# Reading the interface between a minibinder and a polyketide cyclase

The target was a polyketide cyclase from Actinomycetota. Its binding site combined helices, strands and loops, with hydrophobic side chains lying among polar and charged ones, several of them acidic.

Target sequence: MAHVREPTTSETQTISVSIEREPAEVYRYLIDPRHLPVWAAGLAQSVEQRDGQWVVDSGDGEWTVEFAPENSYGVADHVVTRPDGATQLNPMRVLPNGRGSEVTFTLFRAEIGDDAAAWASLQETIATDLRVLRDTLEGAG

The starting design, a 64-residue minibinder, met this site with two helices and two strands joined by a loop.

Starting binder sequence: SEAERLIKEMKEEVHRLFKEGASKKEIRAAVERYKELLKDYPNIEVEFRFVGGKVPLVVITYNN

Backbone model:
Amino acid sequence: MAHVREPTTSETQTISVSIEREPAEVYRYLIDPRHLPVWAAGLAQSVEQRDGQWVVDSGDGEWTVEFAPENSYGVADHVVTRPDGATQLNPMRVLPNGRGSEVTFTLFRAEIGDDAAAWASLQETIATDLRVLRDTLEGAG
Amino acid sequence: SEAERLIKEMKEEVHRLFKEGASKKEIRAAVERYKELLKDYPNIEVEFRFVGGKVPLVVITYNN
């Protein structure tokens, strides 16, 4: 009997927020690493550019952050590199929603594994970051 | 077993500290304390990291 492989996909969760600002404005704000300490403070307590790279102080070491090249599709994916050199992709999109925007962040449970509390915490943390992003953009007038 | 108890306690403490807003330094220090206790069990490997720089994750590997 042929060996049946286990499924390779894992549970995912796409978390989103609606922002009452035009997509081009939201996108330009989001892809600027200088704003990470404002809305993604858990990742970045501070940010600086060093030797052509964006370096964030996470409070547990320095990470580098690289956004996807500027594009017309609202792709705001970014790769973070940990102090040990391992990378993580953070897939994000900015999409039109009425006269405003929908911002998405997709999470993959494979990053966490079987730890249900950590999985729930990650979802809550990202949801909070997106709400801060919204409140910041909408409050800035 | 004692190792399983320590692992469970470590994960629970890490989660509690995170939910209470403890610093990353404090959370890592707690993990290091448990790793020291777990040194008596050489088949157990403890990896710790912050997922996305934010959420603490303890990963346990049982080696032969």

All structures and binding outcomes here were predicted by computer, not measured. Each trial made one edit to the incumbent, the best binder so far.

## The paired strands

In trial 1, once arginine 49 was changed to histidine, the predicted interaction weakened. On the binder's first strand, Arg49 had hydrogen-bonded to the backbone of target Glu111, despite lying near the like charge of target Arg82. The histidine variant could not be placed reliably. Arginine's reach may have been worth more than relief from that repulsion.

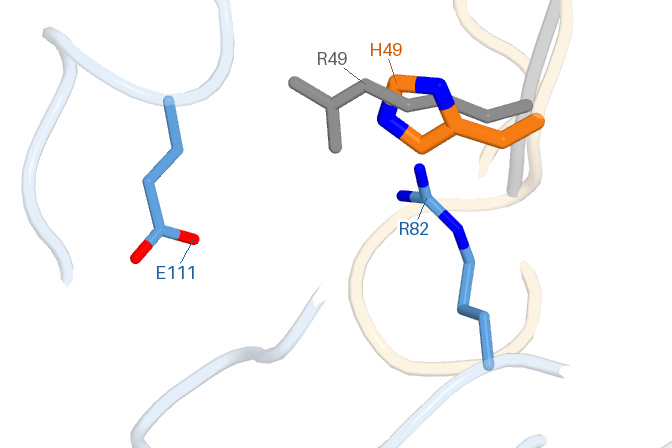
Arginine 49 to histidine, with the old side chain in gray, the new one in orange, and target Arg82 and Glu111 in blue. Here and below, any dashes link polar atoms that lie close in one sampled model; the text counts only contacts that most of the models share.

Trial 2 took valine 51 to glutamate, and predicted binding went down sharply. Val51, also on the first strand, had rested against target Ile112 and Leu122. No dependable complex emerged with glutamate, plausibly because burying a carboxylate among hydrocarbon side chains strips away its water without compensation.

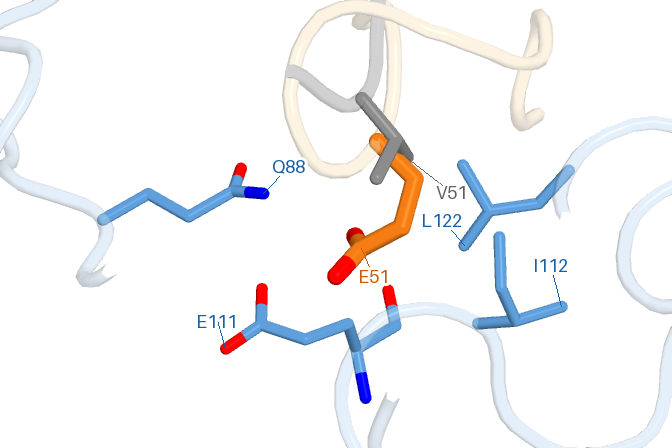
Valine 51 to glutamate, laid onto the incumbent's pose, with target Gln88, Glu111, Ile112 and Leu122.

Leucine 57 to alanine, in trial 3, was a large loss for predicted binding. Leu57 on the binder's second strand had leaned on target Ile112, and the variant's position was uncertain. Alanine's lone methyl group was probably too short to preserve that hydrophobic contact.

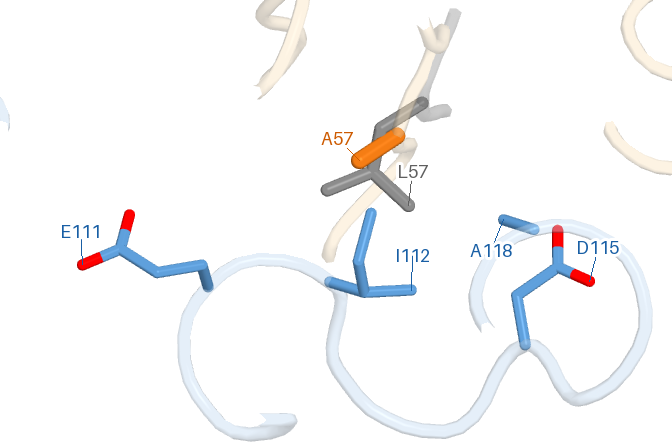
Leucine 57 to alanine, with target Glu111, Ile112, Asp115 and Ala118.

In trial 4, lysine 54 to tyrosine produced modelled binding about equivalent to the incumbent's. From the second strand, Lys54 had lain along target Gly42, Leu43 and Thr125 and formed a salt bridge with Asp129. Tyrosine kept those neighbours, added target Ile126 and hydrogen-bonded to Asp129. Extra packing may have offset the lost charge pair. Lysine stayed.

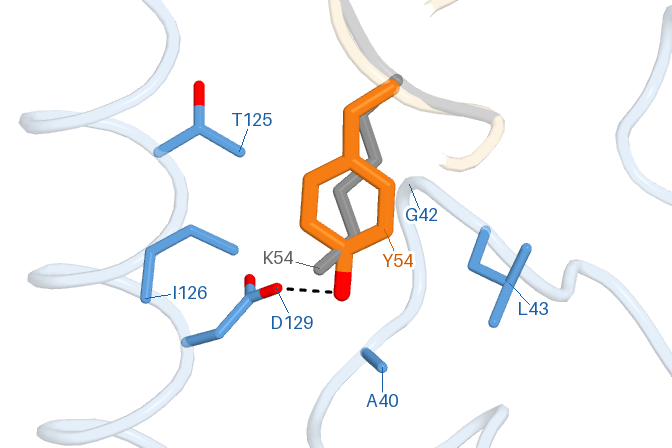
Lysine 54 to tyrosine, with target Gly42, Leu43, Thr125, Ile126 and Asp129.

Trial 5 changed phenylalanine 50 to asparagine, and the computed verdict was strongly destabilizing for binding. The ring of Phe50, on the first strand, had sat against Asp60 in a target loop. Asparagine gave no trustworthy arrangement, suggesting that a small polar group could not replace a broad aromatic surface.

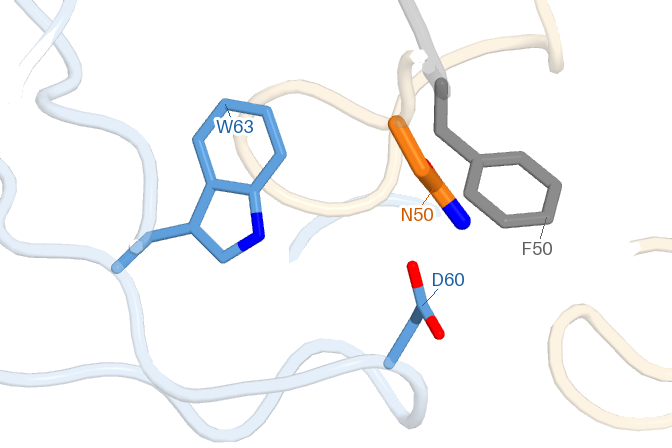
Phenylalanine 50 to asparagine, laid onto the incumbent's pose, with target Asp60 and Trp63.

## The helices and the first strand

Predicted affinity after arginine 28 to aspartate, in trial 6, stood far below the incumbent's. Arg28 on the binder's second helix had formed a salt bridge with target Asp60. The variant had no clear placement, but the likely problem was that an attractive pair had become two negative charges.

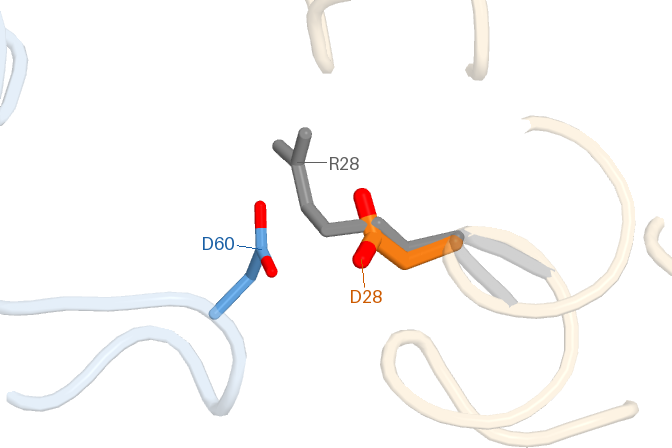
Arginine 28 to aspartate, laid onto the incumbent's pose, with target Asp60.

Once trial 7 introduced phenylalanine 18 to leucine, the modelled interaction weakened greatly. Phe18 on the binder's first helix had pressed against Ser121 on a target helix. The leucine complex was too uncertain to interpret. Since leucine is also hydrophobic, the ring's size or flat shape may have mattered.

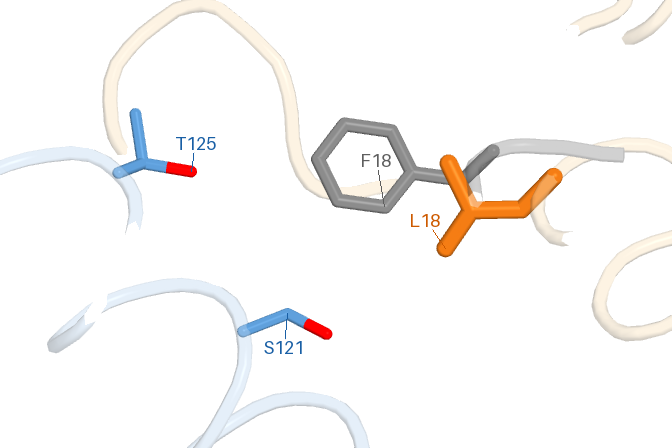
Phenylalanine 18 to leucine, with target Ser121 and Thr125.

With valine 51 to methionine, in trial 8, expected binding fell steeply. Valine's fit against target Ile112 and Leu122 gave way to an unresolved arrangement. Methionine is uncharged, so charge alone could not explain both losses at this position. A compact, beta-branched side chain, which also favors strand geometry, seemed to suit it better than either longer one.

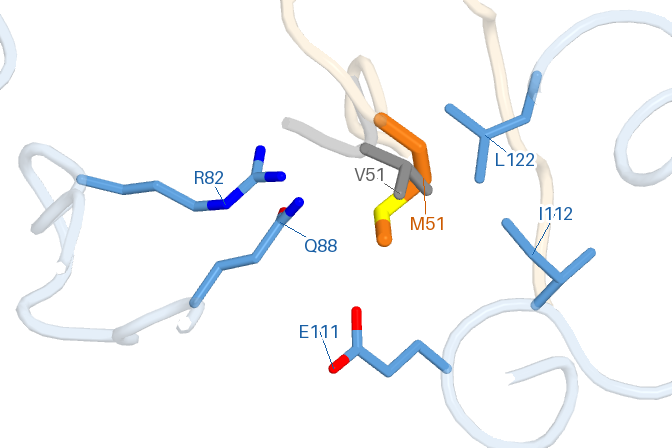
Valine 51 to methionine, with target Arg82, Gln88, Glu111, Ile112 and Leu122.

Phenylalanine 50 to tryptophan, in trial 9, was a gain for predicted binding. Trp50 kept the contact with target Asp60 and added a hydrogen bond to it, which an indole NH can donate and a phenyl ring cannot. Elsewhere, binder Lys24, Arg28 and Lys54 settled against target Ser58, Asp60 and Ile126, respectively. Given the asparagine result, a donor apparently helped when it came with a large ring. This variant became the incumbent.

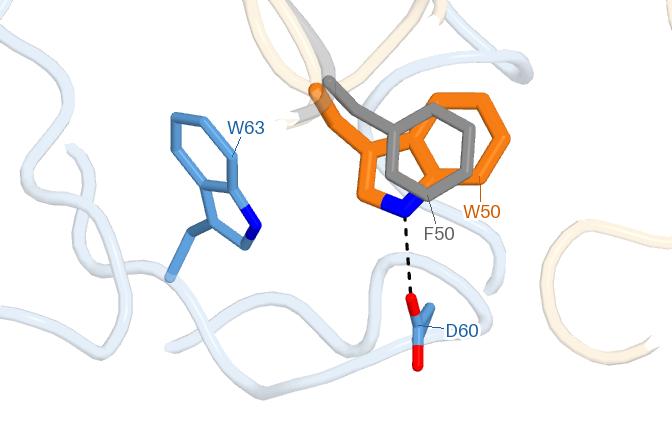
Phenylalanine 50 to tryptophan, with target Asp60 and Trp63.

## The strands and the first helix

In trial 10, leucine 57 to tyrosine produced much looser computed binding than the incumbent's. Binder Leu57 had by then touched both Ile112 and Asp115 of the target. Tyrosine kept both and hydrogen-bonded to the Ile112 backbone, while binder Glu47 gained a salt bridge with target Arg82 but approached the like charge of target Asp84. These contacts did not explain so large a loss.

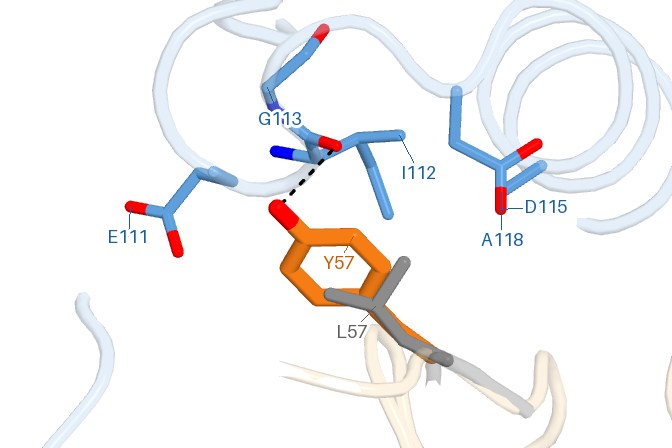
Leucine 57 to tyrosine, with target Glu111, Ile112, Gly113, Asp115 and Ala118.

Trial 11 changed tryptophan 50 to serine, which was predicted to be severely destabilizing for binding. Binder Trp50 had offered target Asp60 both surface contact and a hydrogen bond, whereas serine left the binding mode in doubt. Like asparagine, serine can donate a hydrogen bond but lacks a ring, reinforcing the inference that aromatic bulk mattered.

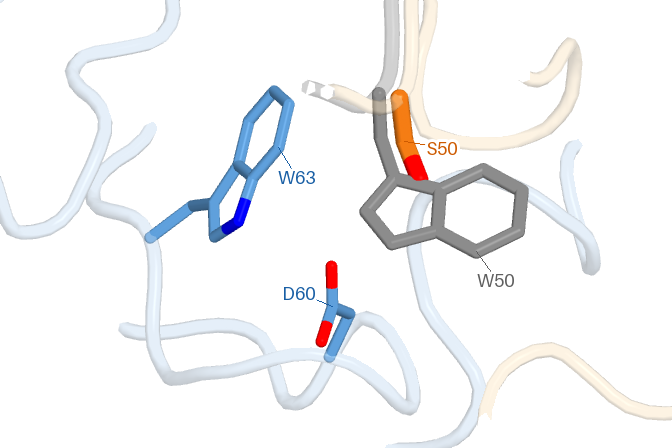
Tryptophan 50 to serine, with target Asp60 and Trp63.

Modelled affinity after valine 55 to tryptophan, in trial 12, lay far below the incumbent's. Val55 on the second strand had nestled against target Ala118, Ser121 and Leu122. No convincing complex was obtained, perhaps because an indole could not fit where the strand ran so close to the target helix.

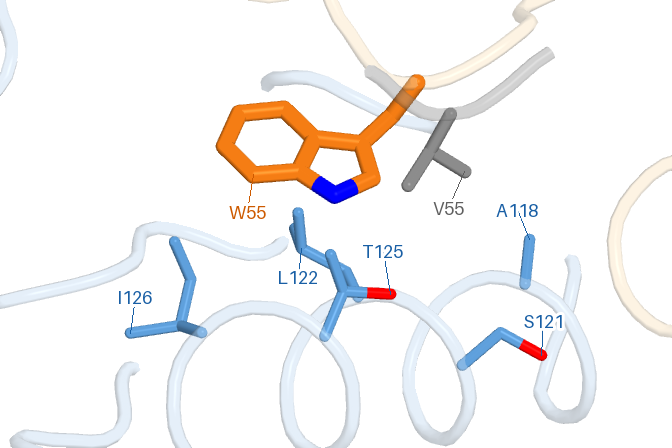
Valine 55 to tryptophan, with target Ala118, Ser121, Leu122, Thr125 and Ile126.

Once histidine 15 was changed to phenylalanine in trial 13, the predicted interaction weakened. Either ring, projecting from the binder's first helix, touched target Ala117. Farther away, however, binder Lys24 lost its packing against target Ser58, and binder Lys54 its contact with target Ile126. The edit may have shifted how the whole binder sat.

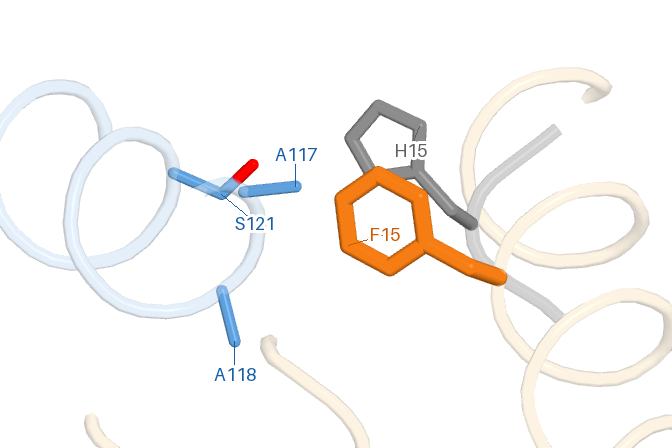
Histidine 15 to phenylalanine, with target Ala117, Ala118 and Ser121.

## The second strand and the loop before it

Trial 14 took proline 56 to glutamate, and computed binding dropped heavily. Pro56 on the second strand had only grazed target Ala118, and the variant could not be positioned with confidence, so contacts offered little explanation. Proline's backbone constraint may have helped orient its neighbours, or the new charge may have been poorly tolerated.

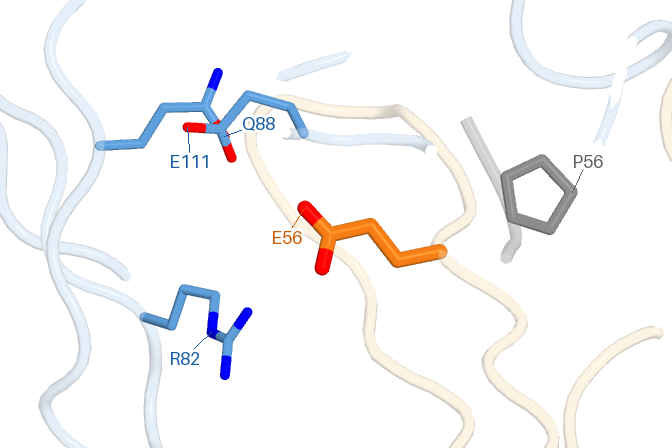
Proline 56 to glutamate, laid onto the incumbent's pose, with target Arg82, Gln88 and Glu111.

Glycine 52 to isoleucine, in trial 15, was a gain for modelled binding. In the loop between the binder's strands, Gly52 had made a backbone hydrogen bond to target Gln88. Isoleucine preserved it and reached target Phe105 and Leu122, probably filling hydrophobic space that glycine, having no side chain, left empty. The edit joined Trp50 in the incumbent.

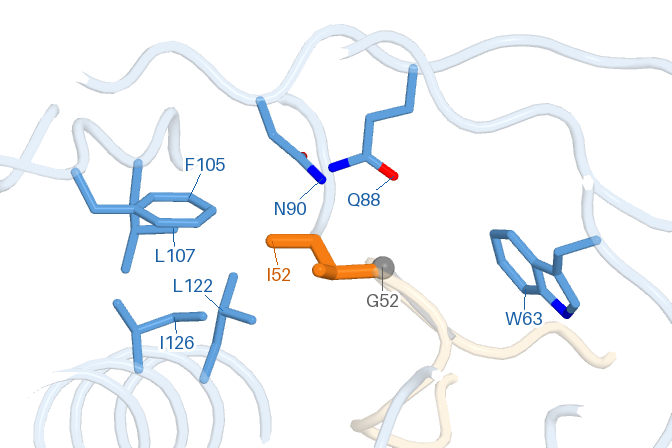
Glycine 52 to isoleucine, with target residues including Gln88, Phe105, Leu122 and Ile126.

In trial 16, lysine 54 to arginine produced tighter predicted binding than the incumbent's. Arginine retained the salt bridge with target Asp129 and the contacts with Leu43, Thr125 and Ile126, though not Gly42. Binder Ile52 also reached target Ile126, while binder Val55 lost touch with target Ala118. The flat, charged guanidinium group may have combined tyrosine's broad surface with lysine's charge pairing. The edit was carried forward.

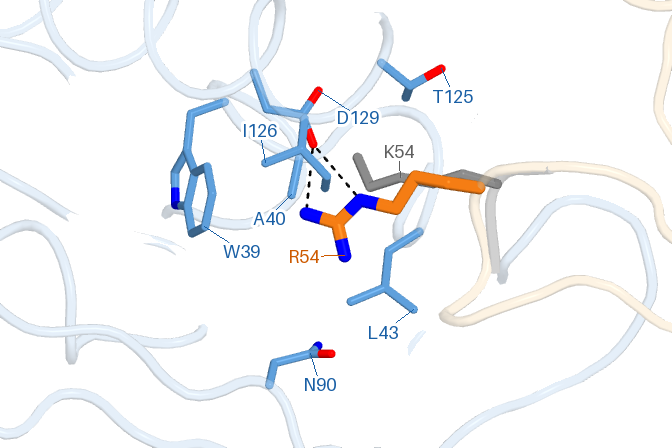
Lysine 54 to arginine, with target residues including Leu43, Thr125, Ile126 and Asp129.

## The second helix and the target's Asp60 loop

Trial 17 changed lysine 25 to arginine, and the computed verdict was roughly neutral for binding. Lys25 on the second helix had merely brushed target Gly59 and Asp60. Arginine hydrogen-bonded to the Gly59 backbone, but that bond may have done little more than replace one with water. The incumbent kept lysine.

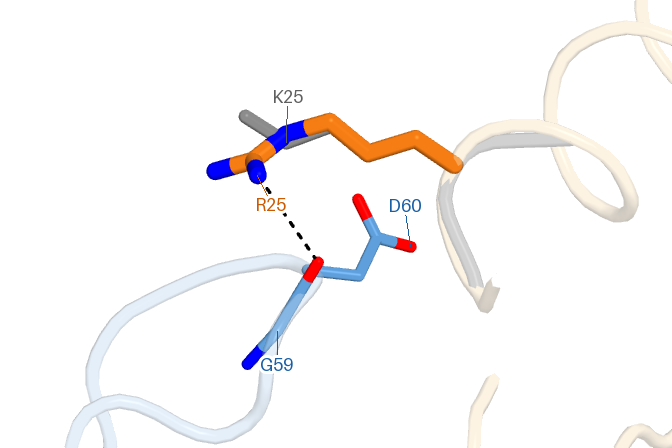
Lysine 25 to arginine, with target Gly59 and Asp60.

Expected affinity after arginine 28 to tyrosine, in trial 18, stood below the incumbent's. Binder Arg28 had touched and charge-paired with target Asp60, whereas tyrosine found no consistent partner. Binder Trp50 lost its hydrogen bond to Asp60, and binder Ile52 its contact with target Ile126. Binder Lys24 traded packing against Asp60 for a salt bridge and gained a hydrogen bond to target Ser58, apparently without making up the difference. As with aspartate, losing the positive charge at position 28 seemed costly.

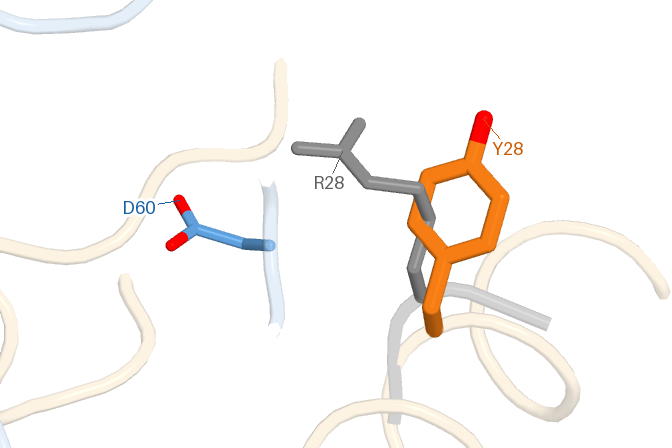
Arginine 28 to tyrosine, with target Asp60.

## The interface as a whole

The best design came from trial 16 and carried phenylalanine 50 to tryptophan, glycine 52 to isoleucine and lysine 54 to arginine. Its predicted binding was far better than the starting design's, and its interface was modelled with confidence.

Final binder sequence: SEAERLIKEMKEEVHRLFKEGASKKEIRAAVERYKELLKDYPNIEVEFRWVIGRVPLVVITYNN

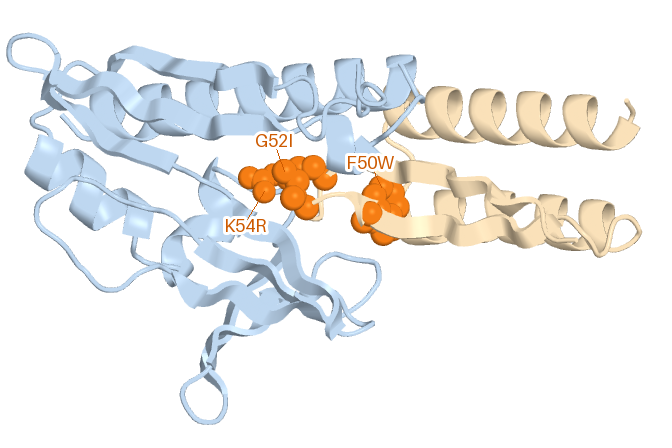
The final complex, with the target in pale blue, the binder in pale orange, and side chains that differ from the start as orange spheres.

Against this target, the predictions favored a closely fitted hydrophobic centre. Binder Ile52 lay against target Gln88, Asn90, Phe105, Leu122 and Ile126 in the final model. Around it, they favored compact valines at binder positions 51 and 55 and a medium-sized leucine at 57, together covering target Ile112 and Leu122.

They also favored positive partners for the target's aspartates, with binder Arg28 facing Asp60 and binder Arg54 facing Asp129. Binder position 50 did best with a large aromatic ring able to donate a hydrogen bond to Asp60. The binder's His15, Phe18, Arg49 and Pro56 were each preferred to the one alternative tried. Binder Lys19 paired with target Glu124 and binder Lys24 engaged the Asp60 loop, although neither was edited.

The predictions argued against small polar residues at binder position 50, longer or bulkier ones at 51 and 55, shrinking or enlarging 57, and acidic residues at 28, 51 or 56. An added hydrogen bond alone did not ensure a predicted gain: the favored edits preserved a position's main interaction while extending its fit to the target.